The target is the bacterial flagellar biosynthesis repressor FlbT: MPLKVRLKPSEKIVINGAVVTAGDSGATLVLHNKAALLRAKDIMQESDANTPAKRIYFMIMLMYLDPESKQDYMDRYMEFMMDMMSAVQLPPIKKSLSLIHLDVANGDLYRALKTCRAVMKLESELLEYEQTDVETKETAS

The starting antibody Fv, numbered sequentially along each chain, is: VH: QVQLVQSGAEVKKPGSSVKVSCKASGGPSIYSLFIWVRQAPGQGLEWMGRILEVKGSTNYAQKFQGRVTITADKSTTTAYMELSSLRSEDTAVYYCARLVLLPRGRISEDWGQGTLVTVSS VL: DIQMTQSPSTLSASVGDRVTITCRASQSVSNYLAWYQQKPGKAPKLLIYKASNLQSGVPSRFSGSGSGTEFTLTISSLQPDDFATYYCQQNYKGTRTFGQGTKLEIK

All structures and effects on binding below are computed predictions, so treat them as reasonable guesses rather than measurements.

## Round 1: VH Pro103 to Trp

When VH Pro103 in CDR-H3 becomes Trp, predicted affinity drops. The proline rests on Leu126 in a target helix, whereas the indole leaves that residue for target Pro92 and Leu122. Both surfaces are nonpolar, so the likely trouble is the shape of the large, rigid ring. The starting design remains the template, the best design so far and the base for the next mutation.

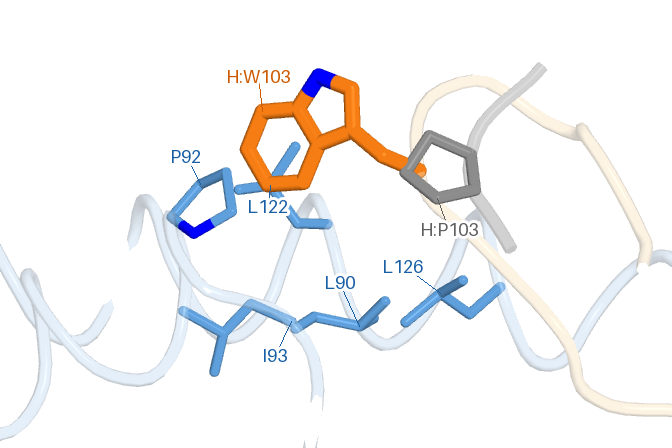
VH Pro103 to Trp, with the old side chain in gray, the new one in orange, and target residues including Pro92, Leu122 and Leu126 in blue. These views use one predicted model apiece and draw its polar contacts as dashes; the discussion ignores those that don't recur across predictions.

## Round 2: VH Tyr31 to Ala

The predicted binding verdict for VH Tyr31 to Ala, in CDR-H1, is much worse. The tyrosine lies against target Ile93 and Leu126 and hydrogen-bonds to Glu123. Alanine has neither ring nor hydroxyl, which presumably removes an anchor, but the variant cannot be placed reliably enough to read its contacts. Tyr31 stays.

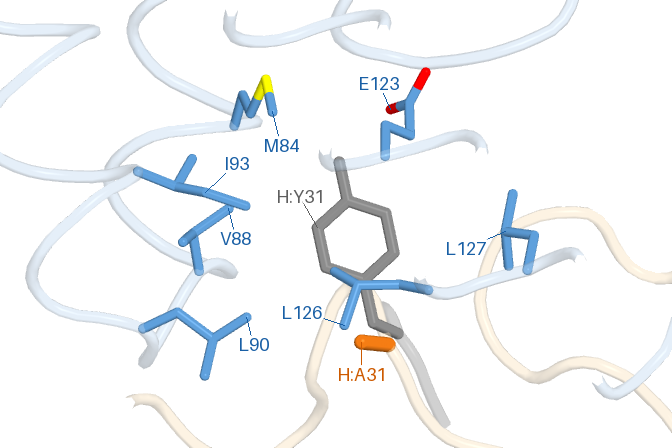
VH Tyr31 to Ala, laid onto the template's pose, near target Ile93, Glu123 and Leu126.

## Round 3: VH Ser29 to Asn and Pro103 to Leu

Changing VH Ser29 to Asn in CDR-H1 and VH Pro103 to Leu in CDR-H3 tightens the modelled hold on FlbT. Ser29 only grazes target Ala87 and Gln89, while Asn29 settles against Gln89. Leu103 reaches target Pro92 and Leu122, as Trp did, but also keeps Leu126, suggesting that a flexible aliphatic chain fits this patch better. Neither mutation can take the credit alone, and both enter the template.

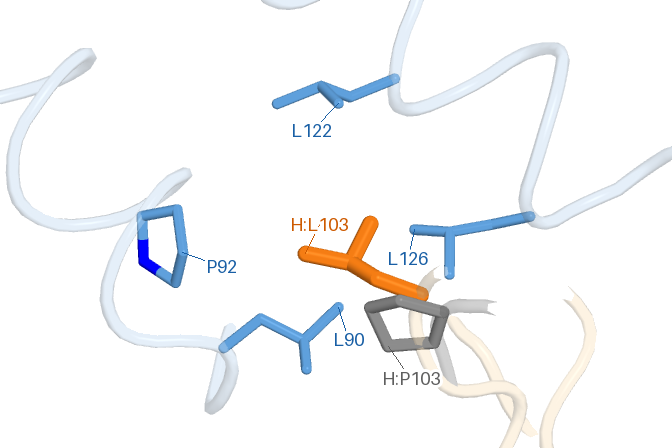
VH Pro103 to Leu beside target Leu90, Pro92, Leu122 and Leu126.

## Round 4: VH Ser57 to Tyr

With VH Ser57 to Tyr in CDR-H2, predicted recognition of the target is about the same. Serine brushes target Thr136 and Lys137, and tyrosine merely brushes Arg55. The pose shifts: among other changes, VH Ile30 gains target Met84 and VH Leu99 gains Tyr129, while VH Leu52 and Val54 lose packing. These trades may cancel out, and the template keeps Ser57.

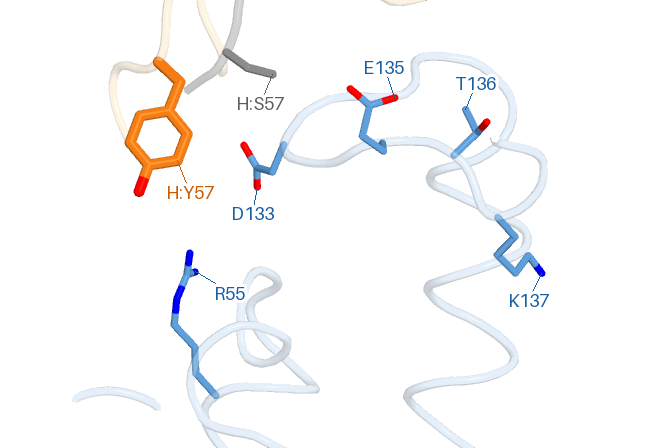
VH Ser57 to Tyr with target Arg55, Glu135, Thr136 and Lys137.

## Round 5: VH Val54 to Ala

In the VH Val54 to Ala variant, the computed bond with the target is stronger than in the template. This CDR-H2 valine touches target Pro52 and Leu127, and alanine keeps only Pro52. Meanwhile, target Glu135 gains a salt bridge from VH Arg50 and a hydrogen bond from VH Ser57. The smaller side chain may let the loop sit more comfortably. Ala54 is carried forward.

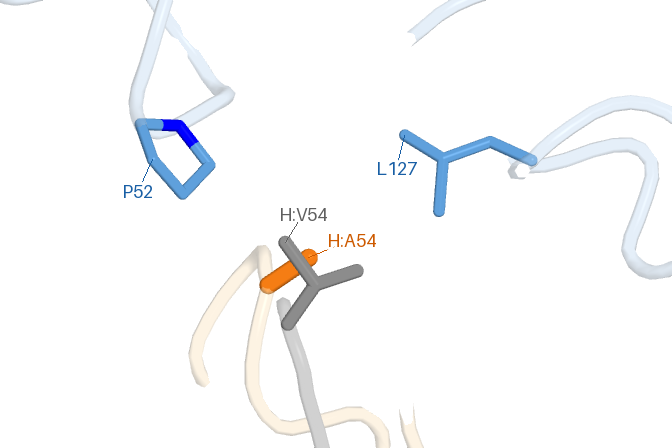
VH Val54 to Ala next to target Pro52 and Leu127.

## Round 6: VH Glu53 to Leu

When VH Glu53 in CDR-H2 becomes Leu, predicted affinity climbs. Neither residue makes a lasting contact with FlbT. Elsewhere, VL Asn91 gains packing against target Tyr129, VH Ile30 loses Val88, and hydrogen bonds disappear from VH Ser57 to target Glu135 and from VL Tyr32 to Glu128. The contacts do not explain the gain, though shedding a negative charge near an acidic stretch of FlbT could help. Leu53 joins the template.

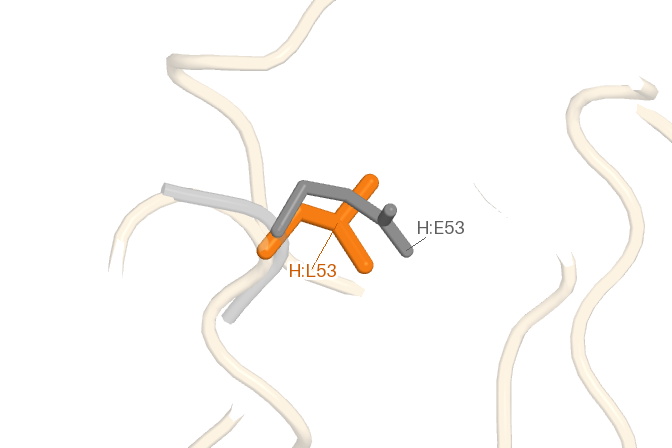
VH Glu53 to Leu, with no target residue near enough to draw.

## Round 7: VH Leu101 to Trp

For VH Leu101 to Trp in CDR-H3, the computed verdict is far weaker binding. Leucine nestles against Leu126, Leu127 and Tyr129 on the target helix. Tryptophan keeps these and adds Glu130, but VH Leu52 loses target Leu127 and Glu130, and VH Leu103 loses Leu126. Despite some new contacts elsewhere, the bulky ring seems to crowd its neighbours off the helix. Leu101 is retained.

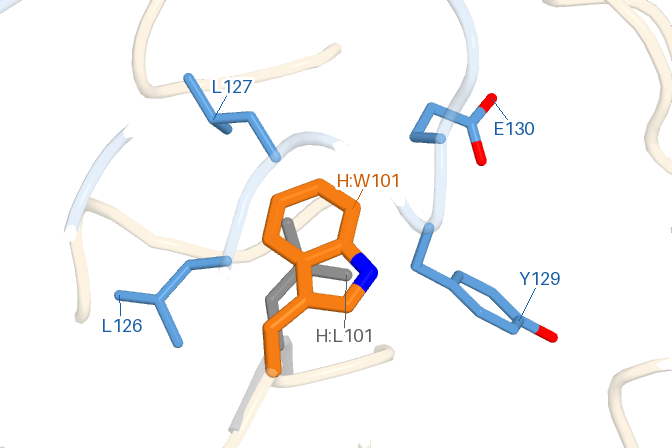
VH Leu101 to Trp against target Leu126, Leu127, Tyr129 and Glu130.

## Round 8: VH Ala54 to Val

Changing VH Ala54 back to Val, now beside Leu53, loosens the predicted hold. Valine adds target Thr51 and Leu127 to the Pro52 contact, and VH Tyr31 picks up Ile93, but VH Leu52 comes off target Glu130. As in round 5, the larger residue touches more yet fares worse, which suggests that room is tight here. The template keeps Ala54.

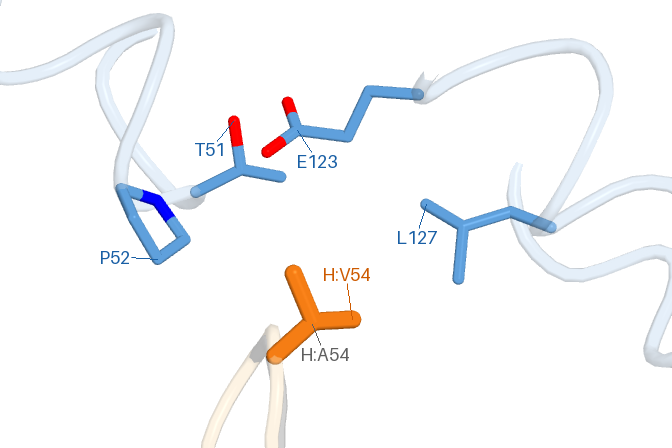
VH Ala54 to Val among target Thr51, Pro52, Glu123 and Leu127.

## Round 9: VH Asn59 to Pro and Leu101 to Tyr

With VH Asn59 to Pro in CDR-H2 and VH Leu101 to Tyr in CDR-H3, modelled recognition is far poorer. Position 59 has no stable target contact either way. Tyr101 gains a hydrogen bond to target Glu130 but gives up Leu127, while VH Lys55 loses target Thr132 and VL Asn91 loses its hydrogen bond to Gln131. An aromatic ring may again be too large, but proline could also distort the backbone, and the effects cannot be separated. Neither is kept.

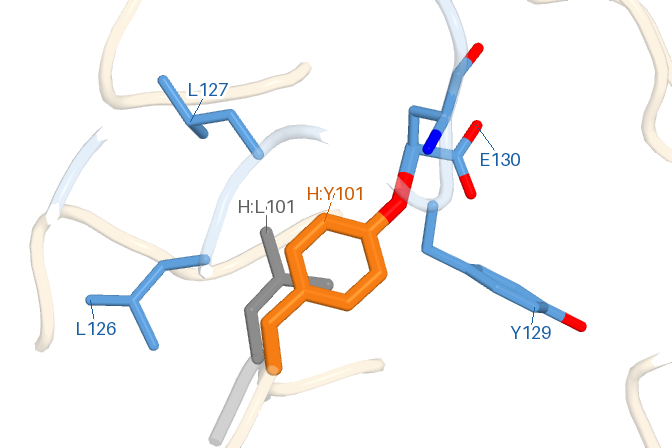
VH Leu101 to Tyr beside target Leu126, Leu127, Tyr129 and Glu130.

## Round 10: VH Pro28 to Ala and Leu33 to Glu

In the variant pairing VH Pro28 to Ala with VH Leu33 to Glu, both in CDR-H1, binding is expected to be much weaker than in the template. Ala28 preserves proline's contact with target Ala87 and its backbone hydrogen bond to Gln89. Glu33, however, replaces packing against target Glu130 with a nearby like charge. Repulsion is the likelier cause, although neither mutation is tested alone. Both are dropped.

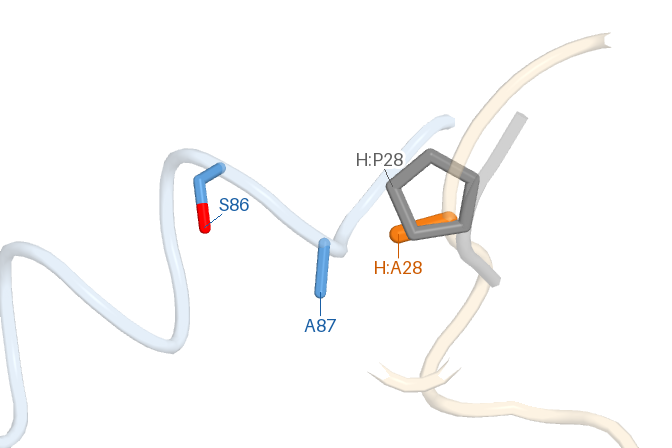
VH Pro28 to Ala next to target Ser86 and Ala87.

## Round 11: VL Tyr32 to Phe

When VL Tyr32 in CDR-L1 becomes Phe, predicted affinity is essentially preserved. Either ring leans on Gln131 in a target loop, so the hydroxyl appears dispensable in this pose. The template stays as it is.

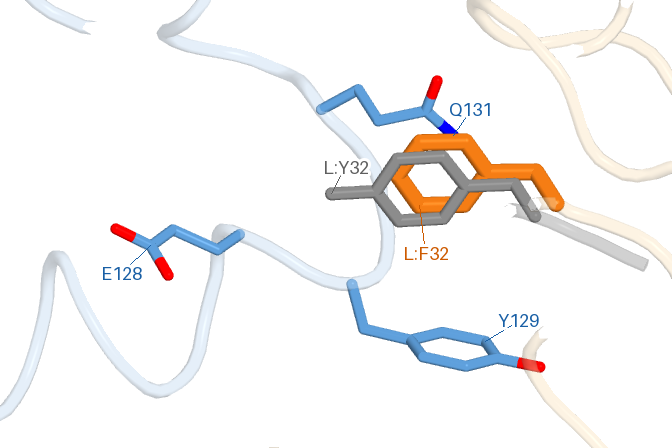
VL Tyr32 to Phe with target Glu128, Tyr129 and Gln131.

## Round 12: VL Tyr92 to Leu

The verdict on VL Tyr92 to Leu, in CDR-L3, is that modelled binding holds steady. Both side chains only skim target Gln131, so there is probably little packing to win or lose. Tyr92 remains.

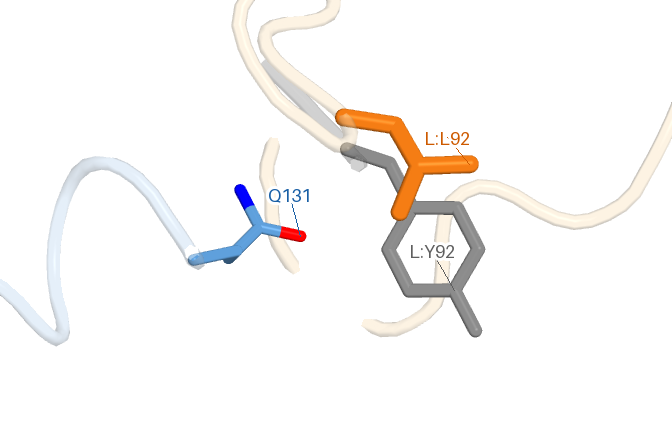
VL Tyr92 to Leu near target Gln131.

## Round 13: VH Ile30 to Leu and VL Arg96 to Glu

Changing VH Ile30 to Leu in CDR-H1 and VL Arg96 to Glu in CDR-L3 leaves the computed hold far looser. Leu30 keeps isoleucine's packing with target Pro52 and Ala87 and the main-chain hydrogen bond to Ala87, and adds Met84. Glu96 hydrogen-bonds to target Tyr129 but forfeits arginine's salt bridge to Glu130, which also loses its contact with VH Leu33. The charge reversal is the stronger suspect, though the pairing leaves that unproven. Neither mutation is adopted.

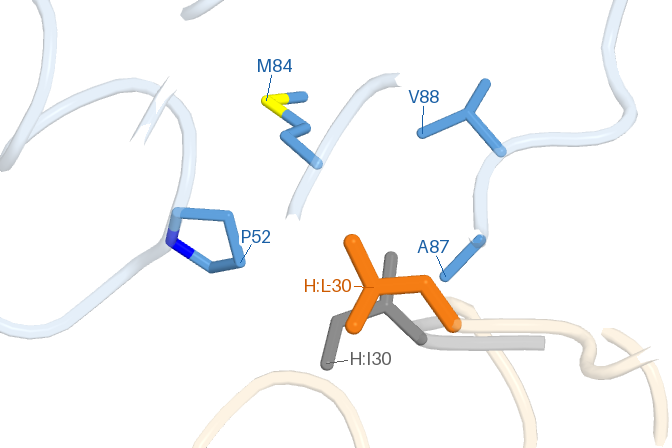
VH Ile30 to Leu among target Pro52, Met84, Ala87 and Val88.

## Round 14: VH Lys55 to Pro

With VH Lys55 to Pro in CDR-H2, predicted recognition is poorer. Lysine lies along target Thr51 and Thr132, whereas proline makes only glancing contact with Asn50 and Arg55. VH Leu99 and VL Asn91 also lose packing against target Tyr129, although Asn91 gains a hydrogen bond to it. Proline probably lacks the reach to span the threonines and may constrain the loop. Lys55 stays.

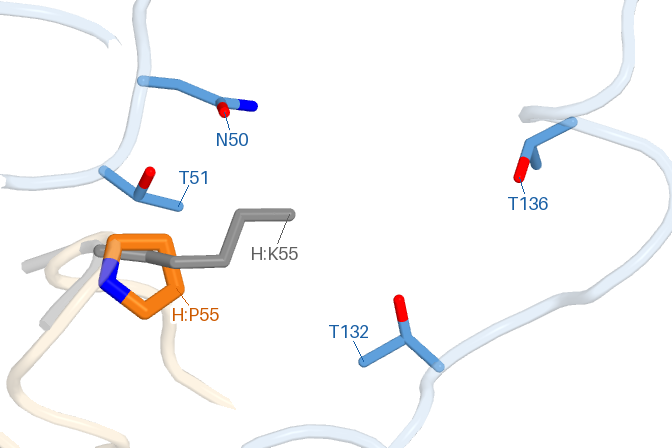
VH Lys55 to Pro with target Asn50, Thr51, Thr132 and Thr136.

## Round 15: VL Lys93 to Arg

In the VL Lys93 to Arg variant, the modelled bond with FlbT is about as strong as in the template. This CDR-L3 position hydrogen-bonds to target Gln131 through its backbone in both cases, which may be why swapping positive side chains matters little. Lys93 is retained.

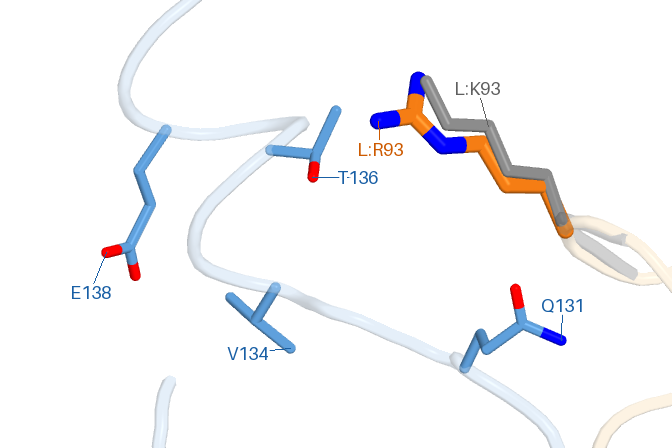
VL Lys93 to Arg near target Gln131, Val134, Thr136 and Glu138.

## What FlbT wants from a binder

The best design is the template from round 6, carrying VH Ser29 to Asn, Glu53 to Leu, Val54 to Ala and Pro103 to Leu. It is predicted to bind far better than the starting Fv, with a confidently modelled interface.

Its sequence is: VH: QVQLVQSGAEVKKPGSSVKVSCKASGGPNIYSLFIWVRQAPGQGLEWMGRILLAKGSTNYAQKFQGRVTITADKSTTTAYMELSSLRSEDTAVYYCARLVLLLRGRISEDWGQGTLVTVSS VL: DIQMTQSPSTLSASVGDRVTITCRASQSVSNYLAWYQQKPGKAPKLLIYKASNLQSGVPSRFSGSGSGTEFTLTISSLQPDDFATYYCQQNYKGTRTFGQGTKLEIK

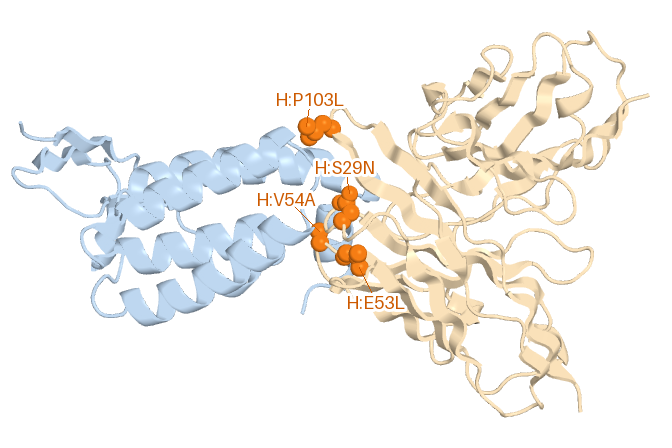
The whole final complex, with FlbT in pale blue, the Fv in pale orange and the side chains that differ from the start as orange spheres.

The predictions favor aliphatic side chains along the target helix bearing Leu126, Leu127 and Tyr129, supplied here by VH Leu52, Leu99, Leu101, Leu103 and Ile107. VH Tyr31 adds a ring for packing and a hydroxyl for target Glu123. Target Glu130 is best met by positive charges from VH Arg50 and VL Arg96, with nonpolar VH Leu33 alongside.

Around that core, backbone hydrogen bonds tie CDR-H1 to target Ala87 and Gln89, and CDR-L3 to Gln131. In CDR-H2, the predictions prefer Leu over Glu at 53, a small residue at 54 and the long lysine over proline at 55. The swaps tried at VH 57 and VL 32, 92 and 93 make little computed difference.

The predictions argue against truncating VH Tyr31 or placing Trp at VH 101 or 103. Less certainly, since the evidence comes from paired mutations, they also disfavor Tyr at VH 101 and acidic residues facing target Glu130.